Reading a minibinder's interface with a Legionella antitoxin

The starting design is an 87-residue minibinder that rests two helices against its target, the antitoxin Xre/MbcA/ParS-like toxin-binding domain-containing protein from Legionella.

Target sequence: MLSNTNKLMNYFKDPIKEIEIIRKGINPDLIESFLNDQSFVVKDVLSRLKITTSTYFAKKKDHKLLDSGSTEKFLRLISVVKNAEEILGSQEGKNWLYKKIPSLGDQIPMDLLDTEAGHRLVDQALLQIKYGIYN

Starting binder: GLRRQAREALEERDEAAIYREVAKRRIAEDEAELARLRAQGGPEVAYAIRIVEYNLKMGRLYLRFNQHLYRMLIERRRELLEEIARQ

This is the structural model for those sequences.
Amino acid sequence: MLSNTNKLMNYFKDPIKEIEIIRKGINPDLIESFLNDQSFVVKDVLSRLKITTSTYFAKKKDHKLLDSGSTEKFLRLISVVKNAEEILGSQEGKNWLYKKIPSLGDQIPMDLLDTEAGHRLVDQALLQIKYGIYN
Amino acid sequence: GLRRQAREALEERDEAAIYREVAKRRIAEDEAELARLRAQGGPEVAYAIRIVEYNLKMGRLYLRFNQHLYRMLIERRRELLEEIARQ
């Protein structure tokens, strides 16, 4: 049985489909289903991603898709959340995302996901845990 | 199908075993480095000690996760094979 999380992960299996969804926009209801399943607070996530709350909820109320920028931010968040889960498990992966991380200059991973550069730093920090490659 | 799922569980189990061993080796290396840094002491190694302590904490969590994943996948495969046998 496919959960909403599994449906979301299908977008990452094919880069062409990922590009198409970013351009088209993603349904806020699908995002909230993922966030609720992972026990994230939607308003906290919006704040950390620098997504305007009123615009987001207006789109949700009107059953409209998110803009490409917001869609891309959410896809990066989903990718990071799943990577952290695969490396540390559900609870410890989520804890890690909210902790100050010494190798990131004591920054919190969730606060770095508003930019692609920050996303790359978080991905690298997770790879260090998995492989130990970036001493 | 069920046979595909059982094959996938076996492959994931083998992958978890690989990462379990990588984590063990890394932990041993970091434990040795931490001992060396603590023996050296002083403010010039304080930052390095913080980083190695963090790496050890993360490595031990990663090891624990892969150990649990390995056992879970053995059980998952057993359940799938029993279900196949009932058909």

On the binder's first helix, Y19 and R26 meet the target's I129, K130 and G132. The second helix runs from the target loop bearing P102 and D106, past W96 and I129, to the patch around I87. All structures and effects on binding here are computed, not measured. Each candidate modifies the running best, initially the starting design.

Binder M58, on the second helix, lies against target I129. How does M58V change affinity for the target?

Prediction: It probably lowers it. No reliable bound arrangement emerges. Valine may be too short to reach I129, and its branching suits helices less well.

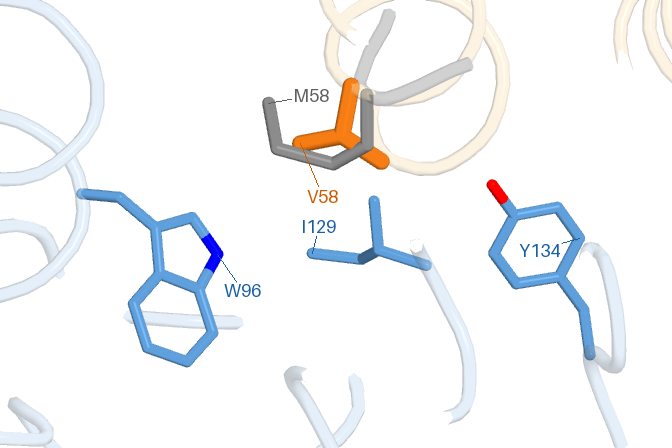
M58V near target W96, I129 and Y134, with the old side chain gray, the new one orange and target residues blue. These views use one predicted model apiece and draw its polar contacts as dashes; a bond that most other predictions lack is treated as absent in the text.

Further along that helix, F65 covers target I87, L88 and G89. True or false: compared with the running best, F65L changes binding very little.

Prediction: True. Leucine touches only L88, which suggests that a smaller nonpolar contact serves about as well. The running best keeps F65.

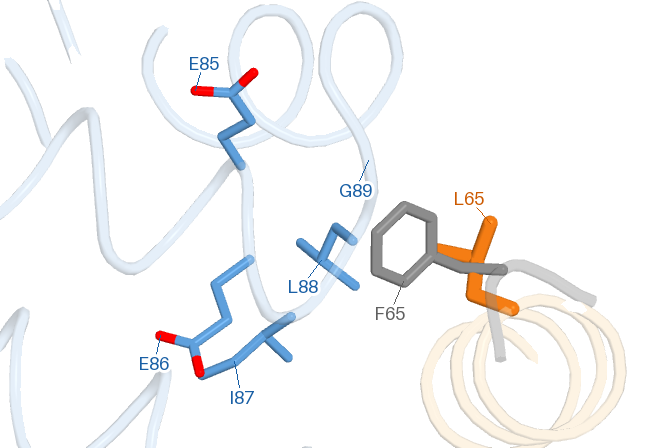
F65L beside the target stretch from E85 to G89.

Binder R26 hydrogen-bonds to the backbone of target I129 and leans on G132. Could R26T give the binder a tighter hold?

Prediction: No, a far looser one. The binder's placement becomes uncertain, perhaps because threonine cannot span the distance to that backbone.

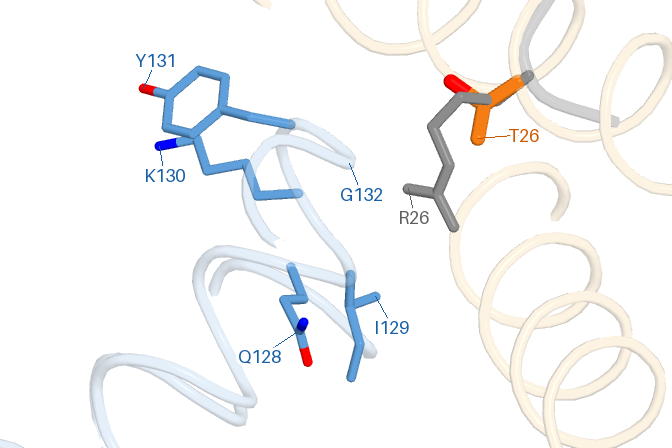
R26T, overlaid on the earlier pose, near target I129 and G132.

Y54, on the binder's second helix, hydrogen-bonds to target W96 and rests against I101 and P102. Would you keep the Y54N variant or drop it?

Prediction: Drop it; binding suffers badly. The complex cannot be modelled with confidence. Asparagine can form hydrogen bonds, but probably lacks the reach and broad surface needed here.

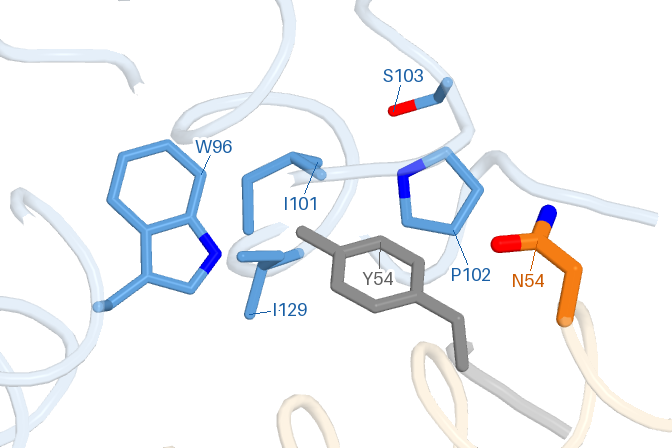
Y54N with target W96, I101 and P102.

Also on the second helix, Y47 only grazes target P102. How does Y47R change affinity?

Prediction: It probably lowers it. Arginine gains a hydrogen bond to the P102 backbone, so the contacts do not explain the loss.

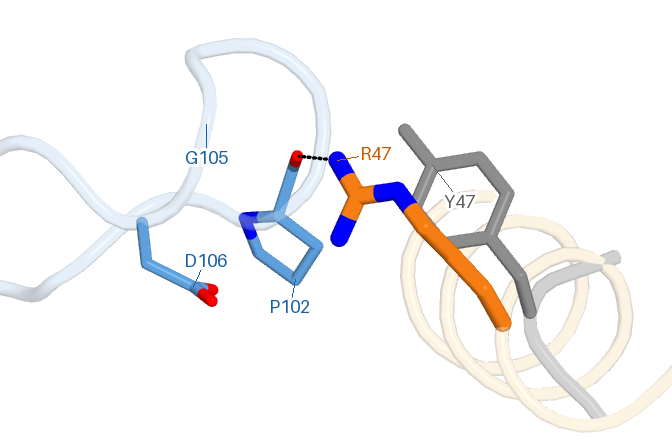
Y47R beside target P102, G105 and D106.

Return to binder Y54 and its contacts with target W96, I101 and P102. True or false: Y54M changes binding very little.

Prediction: False; binding deteriorates sharply. No dependable pose is found. Methionine has neither ring nor hydroxyl, so nonpolar character alone seems insufficient.

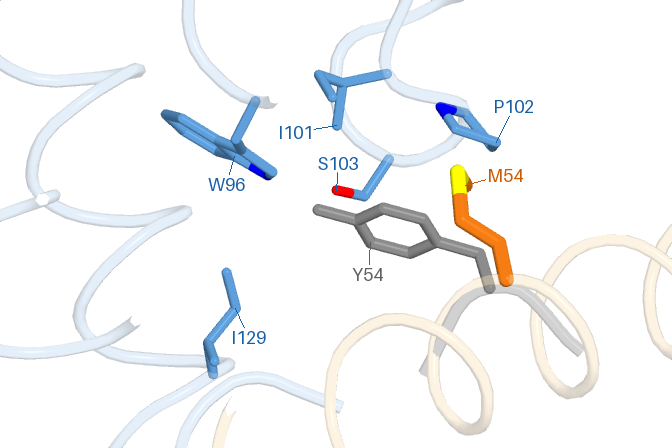
Y54M, overlaid on the earlier pose, near target W96, I101 and P102.

R50, on the binder's second helix, forms a salt bridge with target D106. Could R50M tighten the hold?

Prediction: No, it loosens greatly. The binder has no clear placement. Methionine is long and flexible but uncharged, which points to the lost salt bridge as the cause.

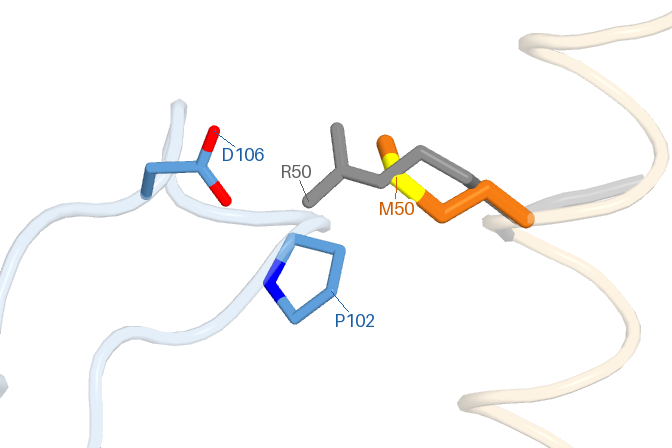
R50M, overlaid on the earlier pose, with target P102 and D106.

Binder Y47 still makes its glancing contact with target P102. Would you keep Y47I or drop it?

Prediction: Drop it; binding suffers severely. The bound arrangement is uncertain. Isoleucine's branching near the backbone might fit poorly, but so light an original contact hardly explains the size of the loss.

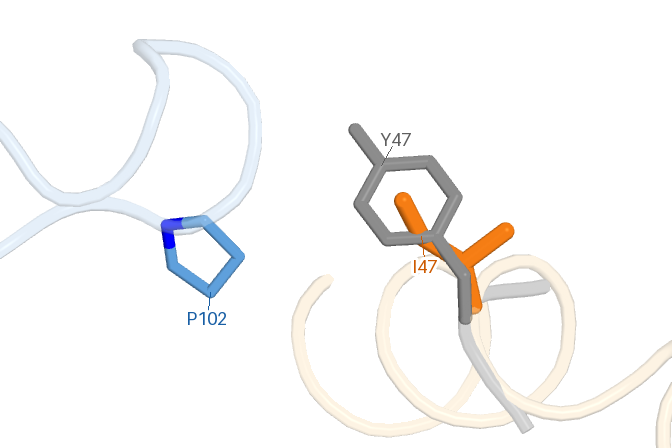
Y47I, overlaid on the earlier pose, next to target P102.

Binder R26 reaches the backbone of target I129 and touches G132. How does R26F change affinity?

Prediction: It probably lowers it greatly. No convincing complex emerges. Phenylalanine offers bulk but no side-chain hydrogen bond; taken with threonine, this suggests that the position needs both length and a donor.

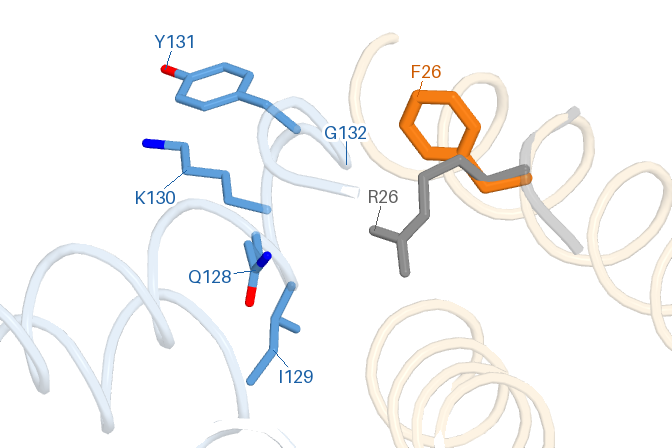
R26F, overlaid on the earlier pose, near target I129 and G132.

Binder R50 pairs with the negative charge of target D106. True or false: R50Y changes binding very little.

Prediction: False; binding deteriorates steeply. The pose is again unreliable. A neutral hydroxyl apparently cannot stand in for arginine's positive charge.

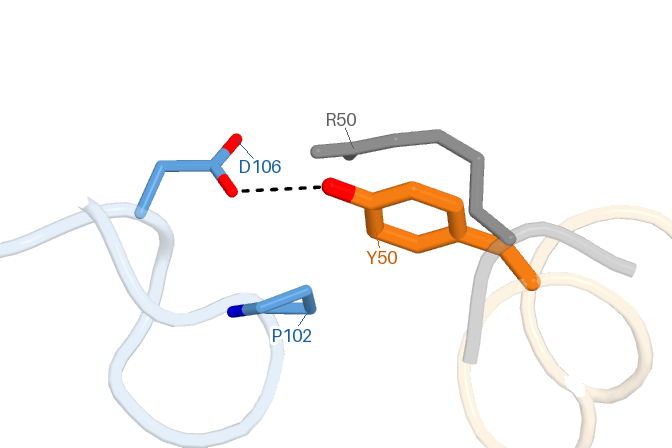
R50Y with target P102 and D106.

Y62, on the binder's second helix, contacts target I87, I129 and K130, while binder R26 and R50 engage the I129 backbone and D106. Could R26N+R50I+Y62M give a tighter hold?

Prediction: No, a much looser one. The binder cannot be placed confidently. Losing both arginines is a plausible cause, and the effect of Y62M cannot be separated out.

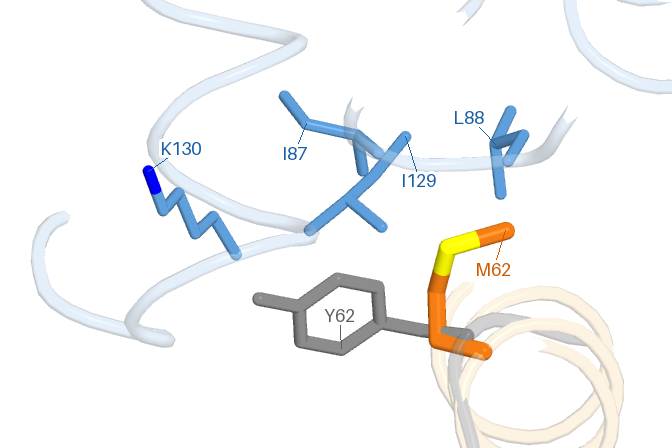
Y62M, overlaid on the earlier pose, among target I87, L88, I129 and K130.

Binder F65 lays its ring over target I87, L88 and G89. Would you keep F65H or drop it?

Prediction: Keep it; binding improves greatly, and this becomes the running best. Histidine preserves that packing and adds a hydrogen bond to the backbone of target E86. Elsewhere, binder R26 gains contact with target Y131. Backbone carbonyls near a helix end often lack partners, which may explain why a polar ring outdoes both phenylalanine and leucine.

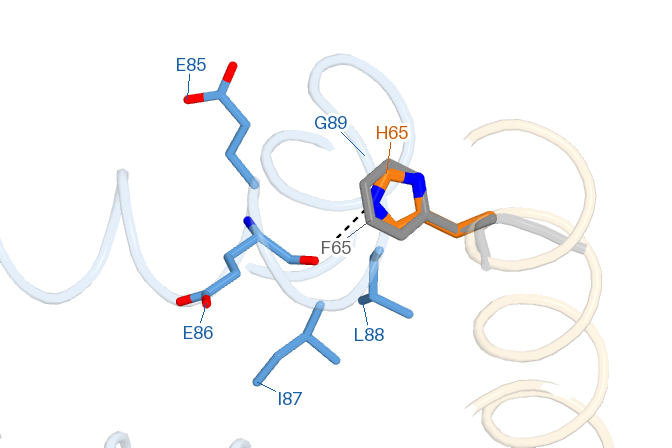
F65H beside target E86, I87, L88 and G89.

With H65 in place, binder Y47 grazes target P102, G59 on the second helix has no steady partner, and Y62 touches target I87 and K130. How does Y47R+G59F+Y62S change affinity?

Prediction: It probably raises it, and all three replacements carry forward. F59 settles against target I129 and G132, S62 only brushes I87, L88 and I129, and R47 makes no lasting contact. Binder Y19 and V22 now meet target Y131, while R26 leaves Y131 and hydrogen-bonds to the G132 backbone. Binder I51 loses touch with target P102 and S103. Moving aromatic bulk from position 62 to 59 may seat the helices better, but no single replacement can take the credit.

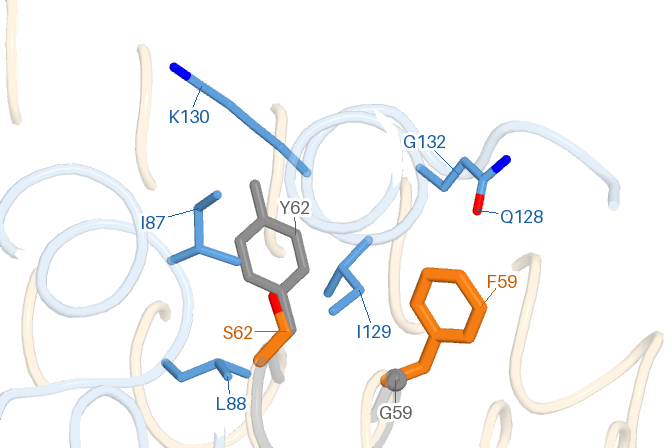
G59F+Y62S with target I87, L88, I129, K130 and G132.

On the binder's first helix, Y19 now rests against target K130 and Y131. True or false: compared with the running best, Y19L changes binding very little.

Prediction: False; binding improves, and L19 joins the running best. Leucine keeps the same partners, binder E15 gains a salt bridge with target K130, and binder I51 regains target P102. The smaller side chain may leave room for the charges to meet.

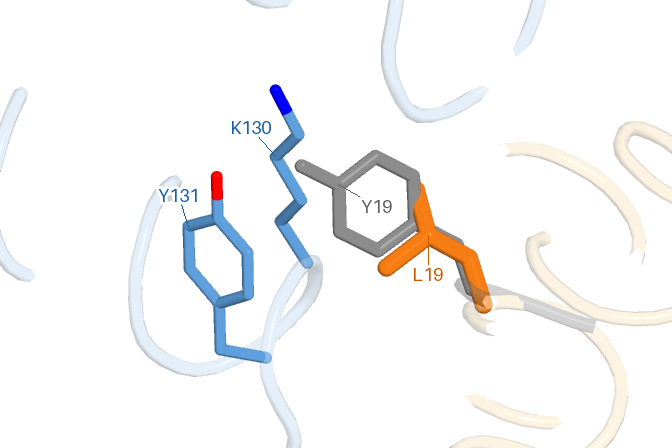
Y19L beside target K130 and Y131.

A helical turn away, binder V22 sits against target Y131. Could V22N give a tighter hold?

Prediction: No, a far looser one. Asparagine merely skims target K130 and Y131, and binder I51 loses target P102. A polar amide probably makes a poor substitute for valine against the aromatic ring.

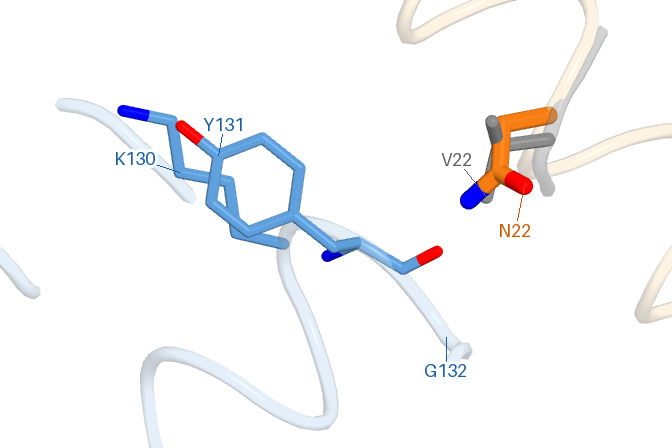
V22N near target K130, Y131 and G132.

In the running best, binder R47 lightly brushes target P102. Would you keep R47T or drop it?

Prediction: Drop it; binding suffers. Threonine has no steady target contact. Like isoleucine it branches near the backbone, which may disfavor the helix, though the contacts explain little.

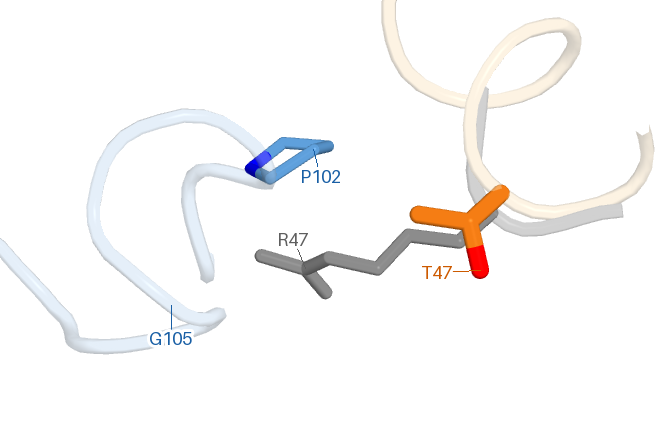
R47T with target P102 and G105.

Binder R47 skims target P102, R50 pairs with target D106, and L69, further along the second helix, just reaches target E86. How does R47P+R50V+L69F change affinity?

Prediction: It probably lowers it greatly. P47 and F69 find no steady partners, and V50 rests on P102 with the salt bridge gone. Binder I51 loses P102, and binder E15 no longer sits near the like-charged E86. The missing bridge and a proline within the helix are both plausible causes, but this candidate cannot distinguish them.

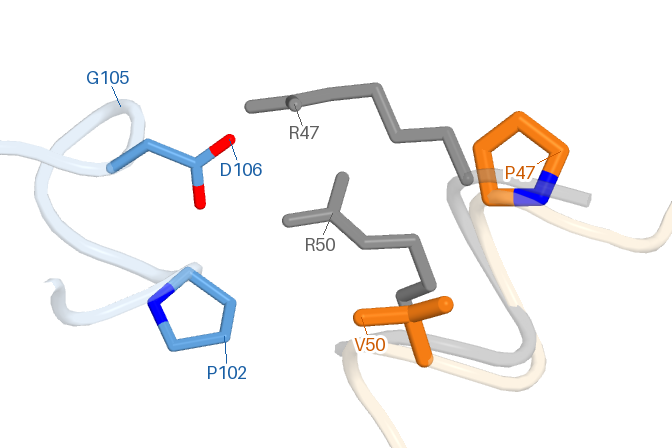
R47P+R50V near target P102, G105 and D106.

The best design overall carries Y19L+Y47R+G59F+Y62S+F65H. Its interface is modelled with confidence, and it is predicted to bind far better than the start.

Final binder: GLRRQAREALEERDEAAILREVAKRRIAEDEAELARLRAQGGPEVARAIRIVEYNLKMFRLSLRHNQHLYRMLIERRRELLEEIARQ

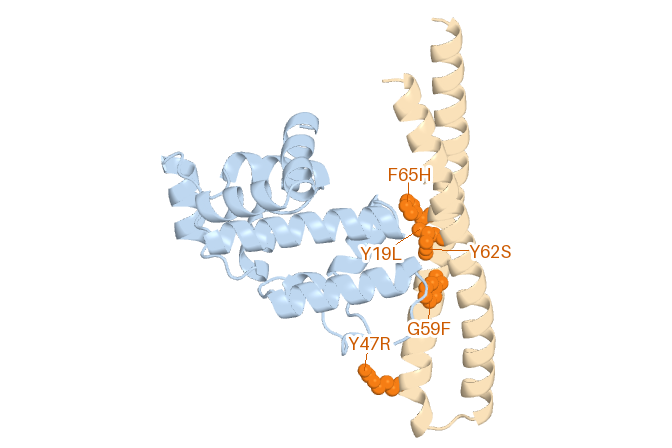
The final complex, with the target pale blue, the binder pale orange and side chains that differ from the start as orange spheres.

The predictions favor a binder with arginine at 26 to reach the target backbone around I129 and G132, arginine at 50 to pair with target D106, and tyrosine at 54 to bond with target W96 while covering I101 and P102. At 65 they favor histidine, which combines packing with a hydrogen bond to the target's E86 backbone.

Around these anchors, they favor nonpolar side chains: binder L19 and V22 by target K130 and Y131, and binder M58 on target I129. Binder F59 adds to that surface, though it is supported only together with S62 and R47. The predictions argue against trading the arginines at 26 and 50 for neutral residues, removing the ring at 54, shortening M58 to valine, putting a polar amide at 22, or placing isoleucine or threonine at 47.